Interviewer: What surface of the target does this binder cover?

Designer: The target is cystatin cpi-1 from Brugia malayi. The helical minibinder lies across its N-terminal segment, a largely hydrophobic patch of strands, the acidic edge of a helix and a loop carrying a tryptophan. All structures and outcomes here are computed predictions, untested by experiment.

Interviewer: The target sequence is REIRLSRATYNEDDEEIQEVAEKAMEQVNDQTRYRNLYKLVRVISAQTQVVAGIKYYLTILAAPTTCRKGAVGMNPMKCTIDSSKPTKQFKIEVWSAPWQNTFKVTLT

The 70-residue starting binder is SEEERILRELREFLRQVKEGKISEHEDAERLLDRLNERMAEDEELQERVNKSLVKFVREASRILMERRRQ

This is the structural model for those sequences.
Amino acid sequence: REIRLSRATYNEDDEEIQEVAEKAMEQVNDQTRYRNLYKLVRVISAQTQVVAGIKYYLTILAAPTTCRKGAVGMNPMKCTIDSSKPTKQFKIEVWSAPWQNTFKVTLT
Amino acid sequence: SEEERILRELREFLRQVKEGKISEHEDAERLLDRLNERMAEDEELQERVNKSLVKFVREASRILMERRRQ
């Protein structure tokens, strides 16, 4: 038996959405081929769906930084945005189910 | 209203989790299954309670997972 509630719009400025988007950036960077780390600029839109946990459907704006991937201390929040390069939008799905030890990001 | 009743059930359940009277995540899943069945044909109700459901899942998960680590 599965929990299947409708997807619903969620306030993208909500602190919980911001936390999820920031945490998701590690996997966004892992799943993309850019040489520099990208840093969250803002969440453009958010929807949520209660499943076995919460599934977040986010459109985010991220900017490349001057930090290269593979550098020690891979916290993009501490990296400076490289304003000479364009920002990018990512559409991502994040499945967060802590009691299943799951936080999985999928680029869509 | 049914929305108010659902919100009260979520708050009461979370209170029992905080008090240690409920210690298994399966109990939270059963509550969500029951609420899902009550809301199944009412998408407007689902939309109205969605934010509270998300917060409930996050908070219950945090407490129950923290306890497993102790």

Each variant is built on the best design so far, the incumbent, and compared with it. What does H25D/D33R/S61G do?

Designer: In the binder's helix 2, H25 rests against target W99 and D33 grazes target I3; in helix 3, S61 meets target P98 and W99. The combination is predicted to impair binding. R33 reaches the target's I3 and R1 backbone, and D25 keeps its contact, but G61 scarcely reaches the loop. No single substitution can yet be blamed.

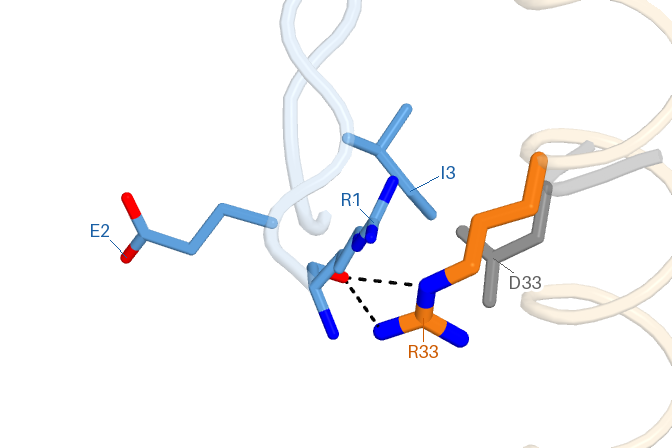
D33R beside target R1, E2 and I3, with the old side chain gray, the new one orange and target residues blue. Each close-up shows one of several predicted models, with close polar atoms joined by dashes; the text counts only contacts that most of the models share.

Interviewer: How about R58H?

Designer: R58, in helix 3, forms salt bridges with target E16 and E19, touches I54 and hydrogen-bonds to Y56. Histidine is predicted to be tolerated, with no gain, so the incumbent stays. The pose shifts, and H58 touches target E16 and hydrogen-bonds to E19, which may partly replace the bridges.

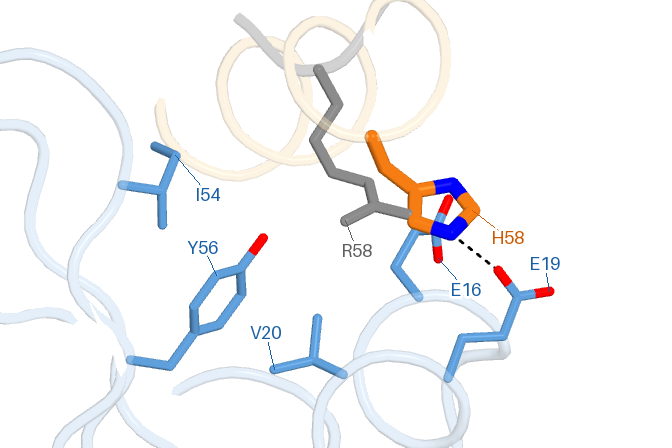
R58H with target E16, E19, I54 and Y56.

Interviewer: And E29V/K55E/R58I?

Designer: Besides R58's contacts, this involves E29's hydrogen bond to target W99 and K55's salt bridges to target D14 and E16. The variant is predicted to be damaging. In a shifted pose, nonpolar contacts replace those polar links. Removing both positive charges and adding a negative one probably suits the acidic patch poorly.

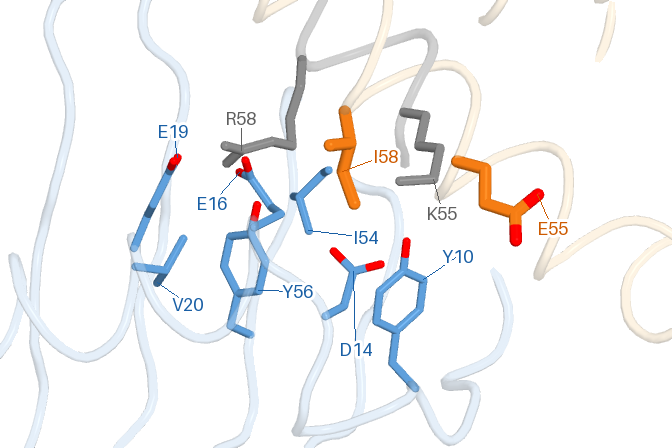
R58I and K55E near target Y10, D14, E16 and E19.

Interviewer: What happens with Q46W?

Designer: Q46, in helix 3, lies against target L5 and hydrogen-bonds to the side chain and backbone of S6. Tryptophan is predicted to impair binding. No reliable pose emerges; perhaps the bulky ring cannot reproduce the amide's bonds.

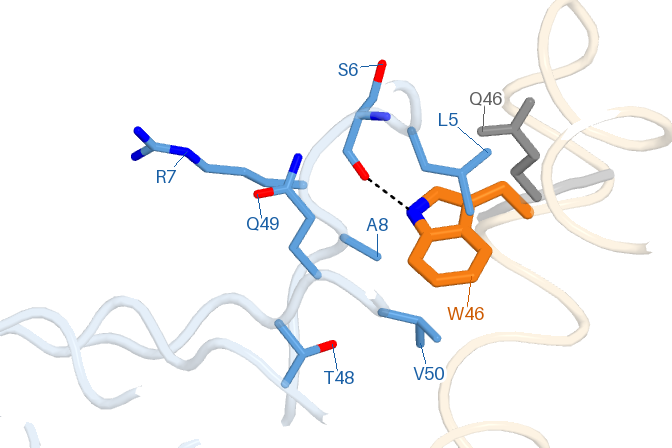
Q46W with target L5, S6 and A8.

Interviewer: What about H25D alone?

Designer: This isolates the histidine against target W99, and the change is predicted to be damaging. Aspartate still touches the tryptophan, but a small charged group is probably a poorer partner for it than a ring.

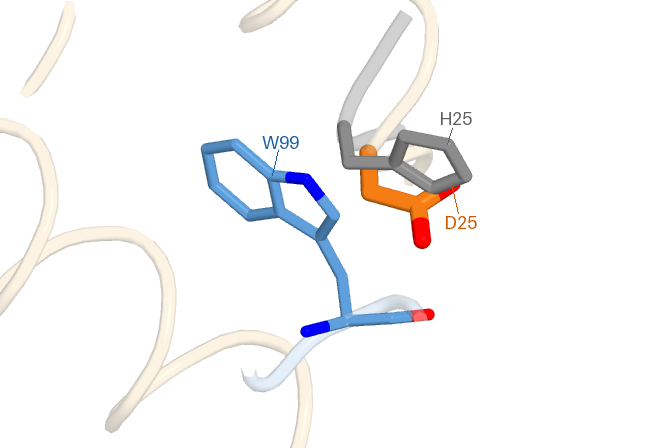
H25D beside target W99.

Interviewer: And L32V?

Designer: L32, in helix 2, sits against target V50. Valine is predicted to impair binding, and the binder's placement becomes uncertain. The shorter side chain may not reach across to that strand.

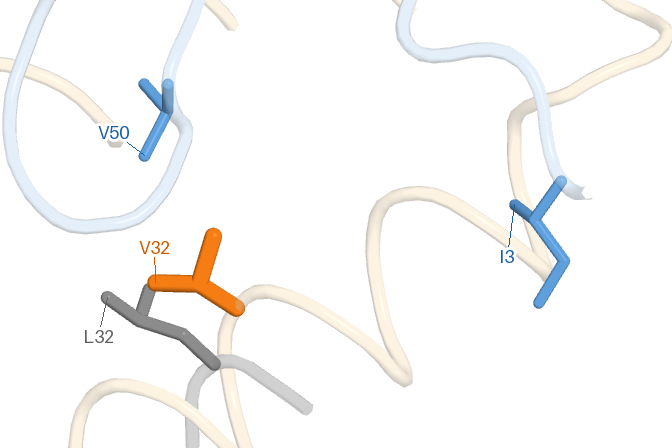
L32V with target I3 and V50.

Interviewer: How does H25I/N50Y/R58I fare?

Designer: H25 meets target W99, R58 meets the acidic helix, and N50, in helix 3, touches target A8 and hydrogen-bonds to T48. Together the substitutions are predicted to be severely damaging. With no dependable pose, crowding by tyrosine and lost polar bonds are only possibilities.

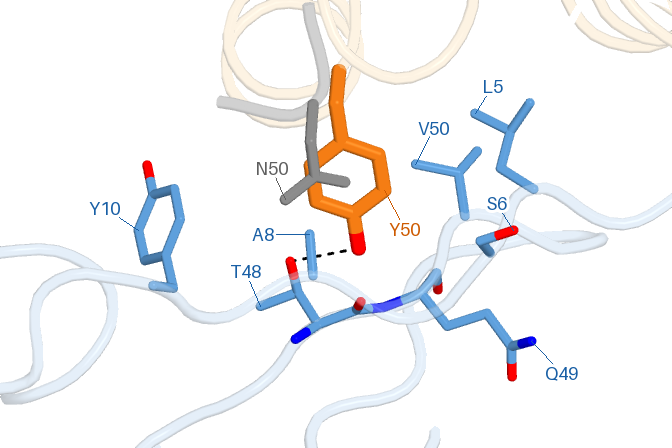
N50Y near target A8, Y10 and T48.

Interviewer: What of S61A?

Designer: S61 nestles against target P98 and W99. Alanine is predicted to leave binding about unchanged and is not kept. It touches the same residues, suggesting the hydroxyl is dispensable.

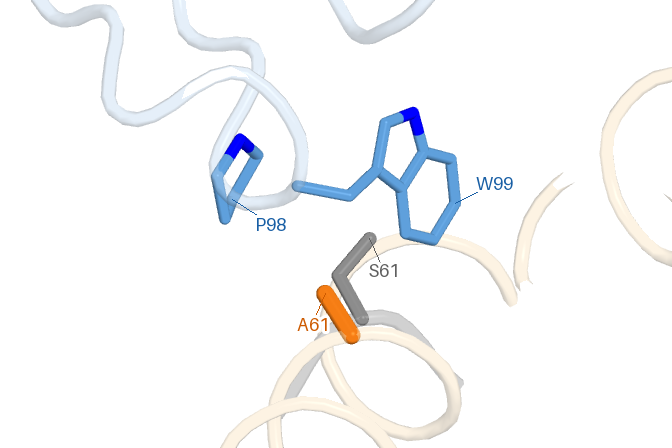
S61A with target P98 and W99.

Interviewer: And L53I?

Designer: L53, in helix 3, only brushes target L5 and V50. Its isomer is predicted to impair binding. There is no trustworthy pose to explain why, though branching near the backbone generally suits helices less well.

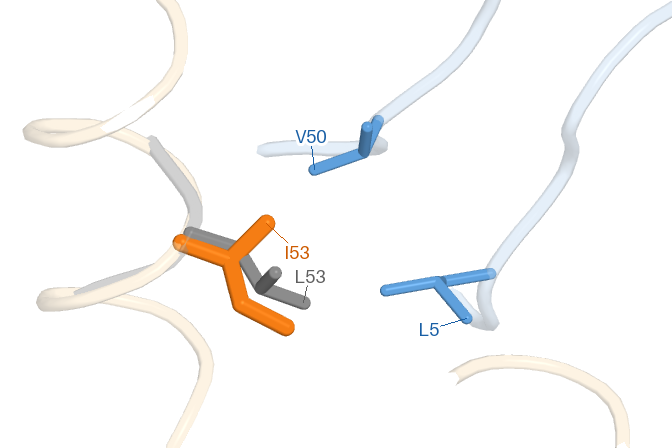
L53I near target L5 and V50.

Interviewer: What does A28V do?

Designer: A28, in helix 2, has no consistent contact with the target. Valine is predicted to improve binding slightly, making this the incumbent. It has no steady contact either, and small changes elsewhere do not clearly explain the gain.

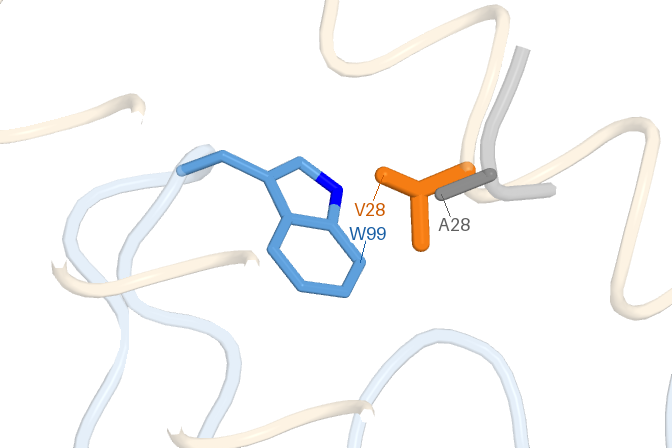
A28V with target W99.

Interviewer: How about H25P?

Designer: Again the histidine beside target W99 is replaced, and proline is predicted to be damaging. It keeps the contact, so, as with aspartate, merely touching the tryptophan seems insufficient. Proline may also disturb the helix.

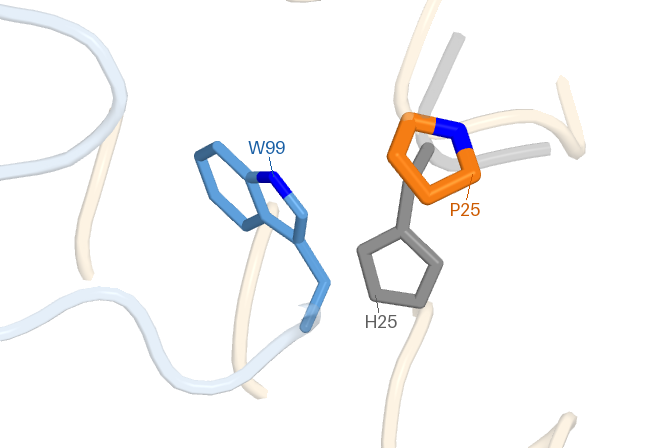
H25P beside target W99.

Interviewer: And M65L?

Designer: M65, in helix 3, covers target P98 and W99. Leucine is predicted to be tolerated, though it does not displace the incumbent. It retains only the proline contact, so reaching the tryptophan from here appears optional.

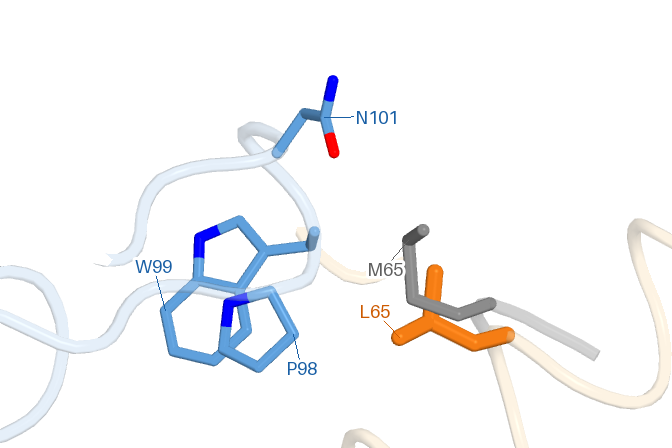
M65L with target P98, W99 and N101.

Interviewer: What happens with L53R?

Designer: In the incumbent, L53 leans on target V50. Arginine is predicted to impair binding. It still meets that valine, but binder M39 loses target L5 and binder Q46 loses a hydrogen bond to target S6. Given the isoleucine result, leucine's particular shape may help seat its neighbours.

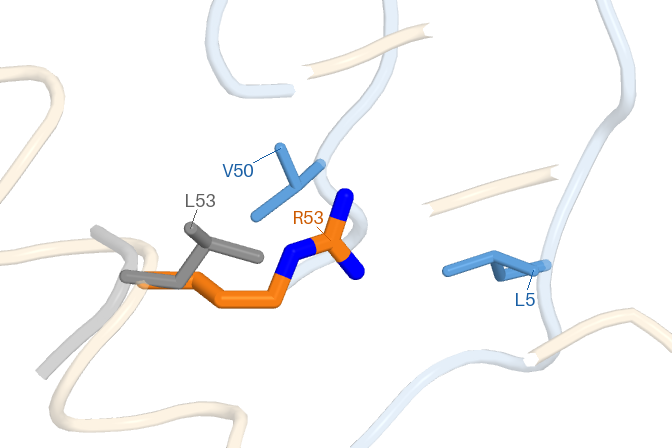
L53R near target L5 and V50.

Interviewer: And E37R/E47Q/K55R?

Designer: E37, in helix 2, has no steady partner; in helix 3, E47 skims target A8 and K55 bridges to target D14 and E16. This variant is predicted to improve binding greatly and becomes the incumbent. Q47 settles against target A8 and hydrogen-bonds to the R7 backbone, R55 keeps both bridges, and R37 sits near the like-charged target R1. The new bond and arginine's broad charged group may both help, but this variant cannot apportion credit.

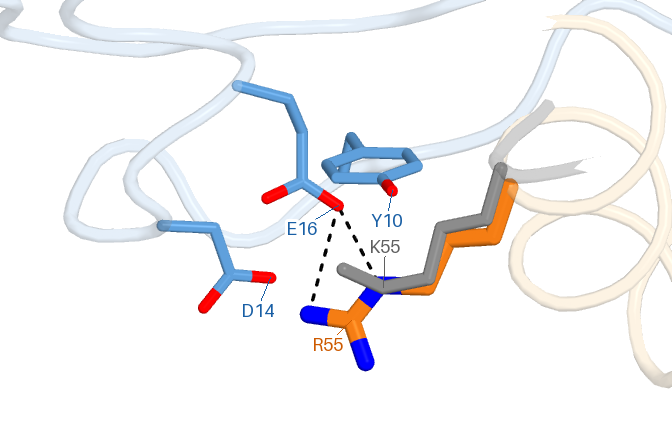
K55R with target Y10, D14 and E16.

Interviewer: What about N50S/K51Y/M65I?

Designer: N50 bonds to target T48, K51 lies on target Y10 and bridges to D14, and M65 covers target P98 and W99. The set is predicted to impair binding severely. S50 makes only glancing contacts, Y51 still touches its partners but lacks the salt bridge, and I65 keeps just the proline. The lost polar links are plausible causes, though neither is isolated.

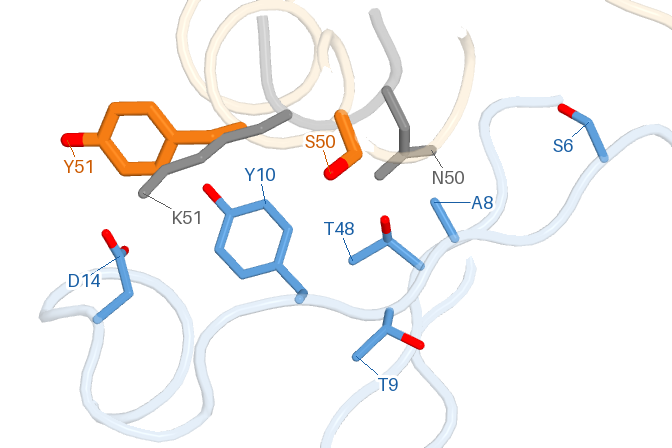
N50S and K51Y near target A8, Y10, D14 and T48.

Interviewer: How does L32Y fare?

Designer: L32 now touches target I3 and V50. Tyrosine is predicted to be damaging. It hydrogen-bonds to the target backbone at V51 and G53 but leaves I3, while binder Q46 and Q47 lose bonds to the target's N-terminal segment. With valine also unfavorable, this site seems to prefer leucine's size.

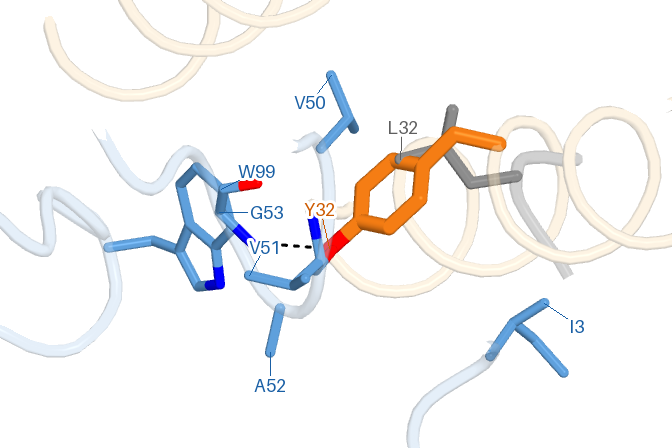
L32Y with target I3, V50, V51 and G53.

Interviewer: And S52A?

Designer: S52, in helix 3, makes no lasting target contact. Alanine is predicted to be advantageous and joins the incumbent. The contacts are unchanged and offer no explanation; alanine's preference for helices might steady this segment.

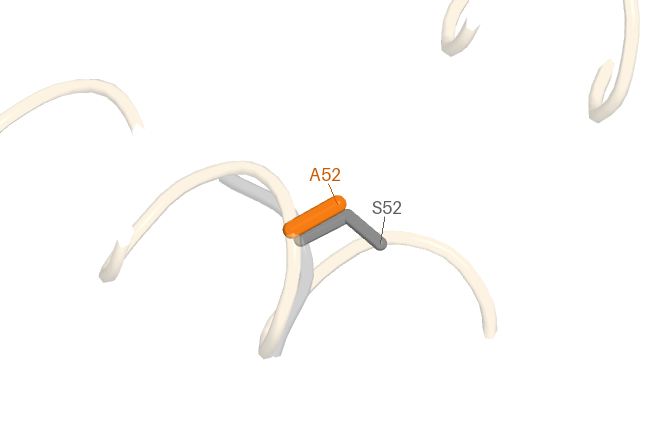
S52A in the binder, with no target residue close enough to draw.

Interviewer: What does R55K do?

Designer: R55 bridges to target D14 and E16 and lies against the latter. Restoring lysine is predicted to impair binding. K55 holds target E16 but loses D14. Lysine reached both in earlier designs, so arginine may simply span them more dependably, and it probably contributed to the earlier large gain.

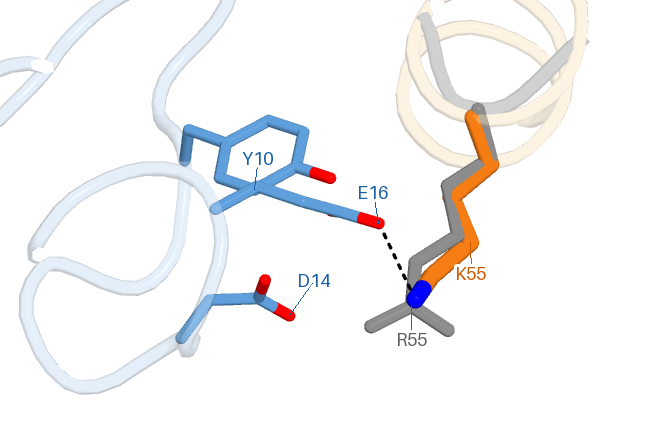
R55K with target Y10, D14 and E16.

Interviewer: Which design comes out best?

Designer: The one carrying A28V/E37R/E47Q/S52A/K55R, predicted to bind far better than the start, with a confidently modelled interface. Its sequence is SEEERILRELREFLRQVKEGKISEHEDVERLLDRLNRRMAEDEELQQRVNKALVRFVREASRILMERRRQ

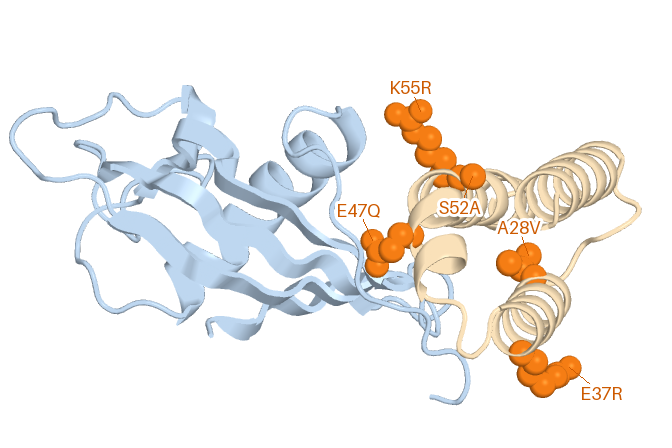
The whole final complex, with the target pale blue, the binder pale orange and side chains that differ from the start as orange spheres.

Interviewer: So what does this target want from a binder?

Designer: The predictions favor a hydrophobic centre with polar edges. Binder L32, V54 and V57 cover the strand patch around target V50 and I54, and leucine is preferred at binder positions 32 and 53 over the alternatives tried. Amides at binder positions 46, 47 and 50 supply hydrogen bonds to target S6, R7 and T48.

Facing target D14, E16 and E19, they favor positive side chains at binder positions 51, 55 and 58, especially arginine at 55, while histidine is tolerated at 58. Around target P98 and W99, they favor binder H25, serine or alanine at 61, and methionine or leucine at 65. Binder V28 and A52 appear to help indirectly.

They argue against aspartate or proline at 25, tryptophan at 46, resizing L32 and, on the evidence of combined substitutions only, stripping positive charge from the face that meets the acidic patch.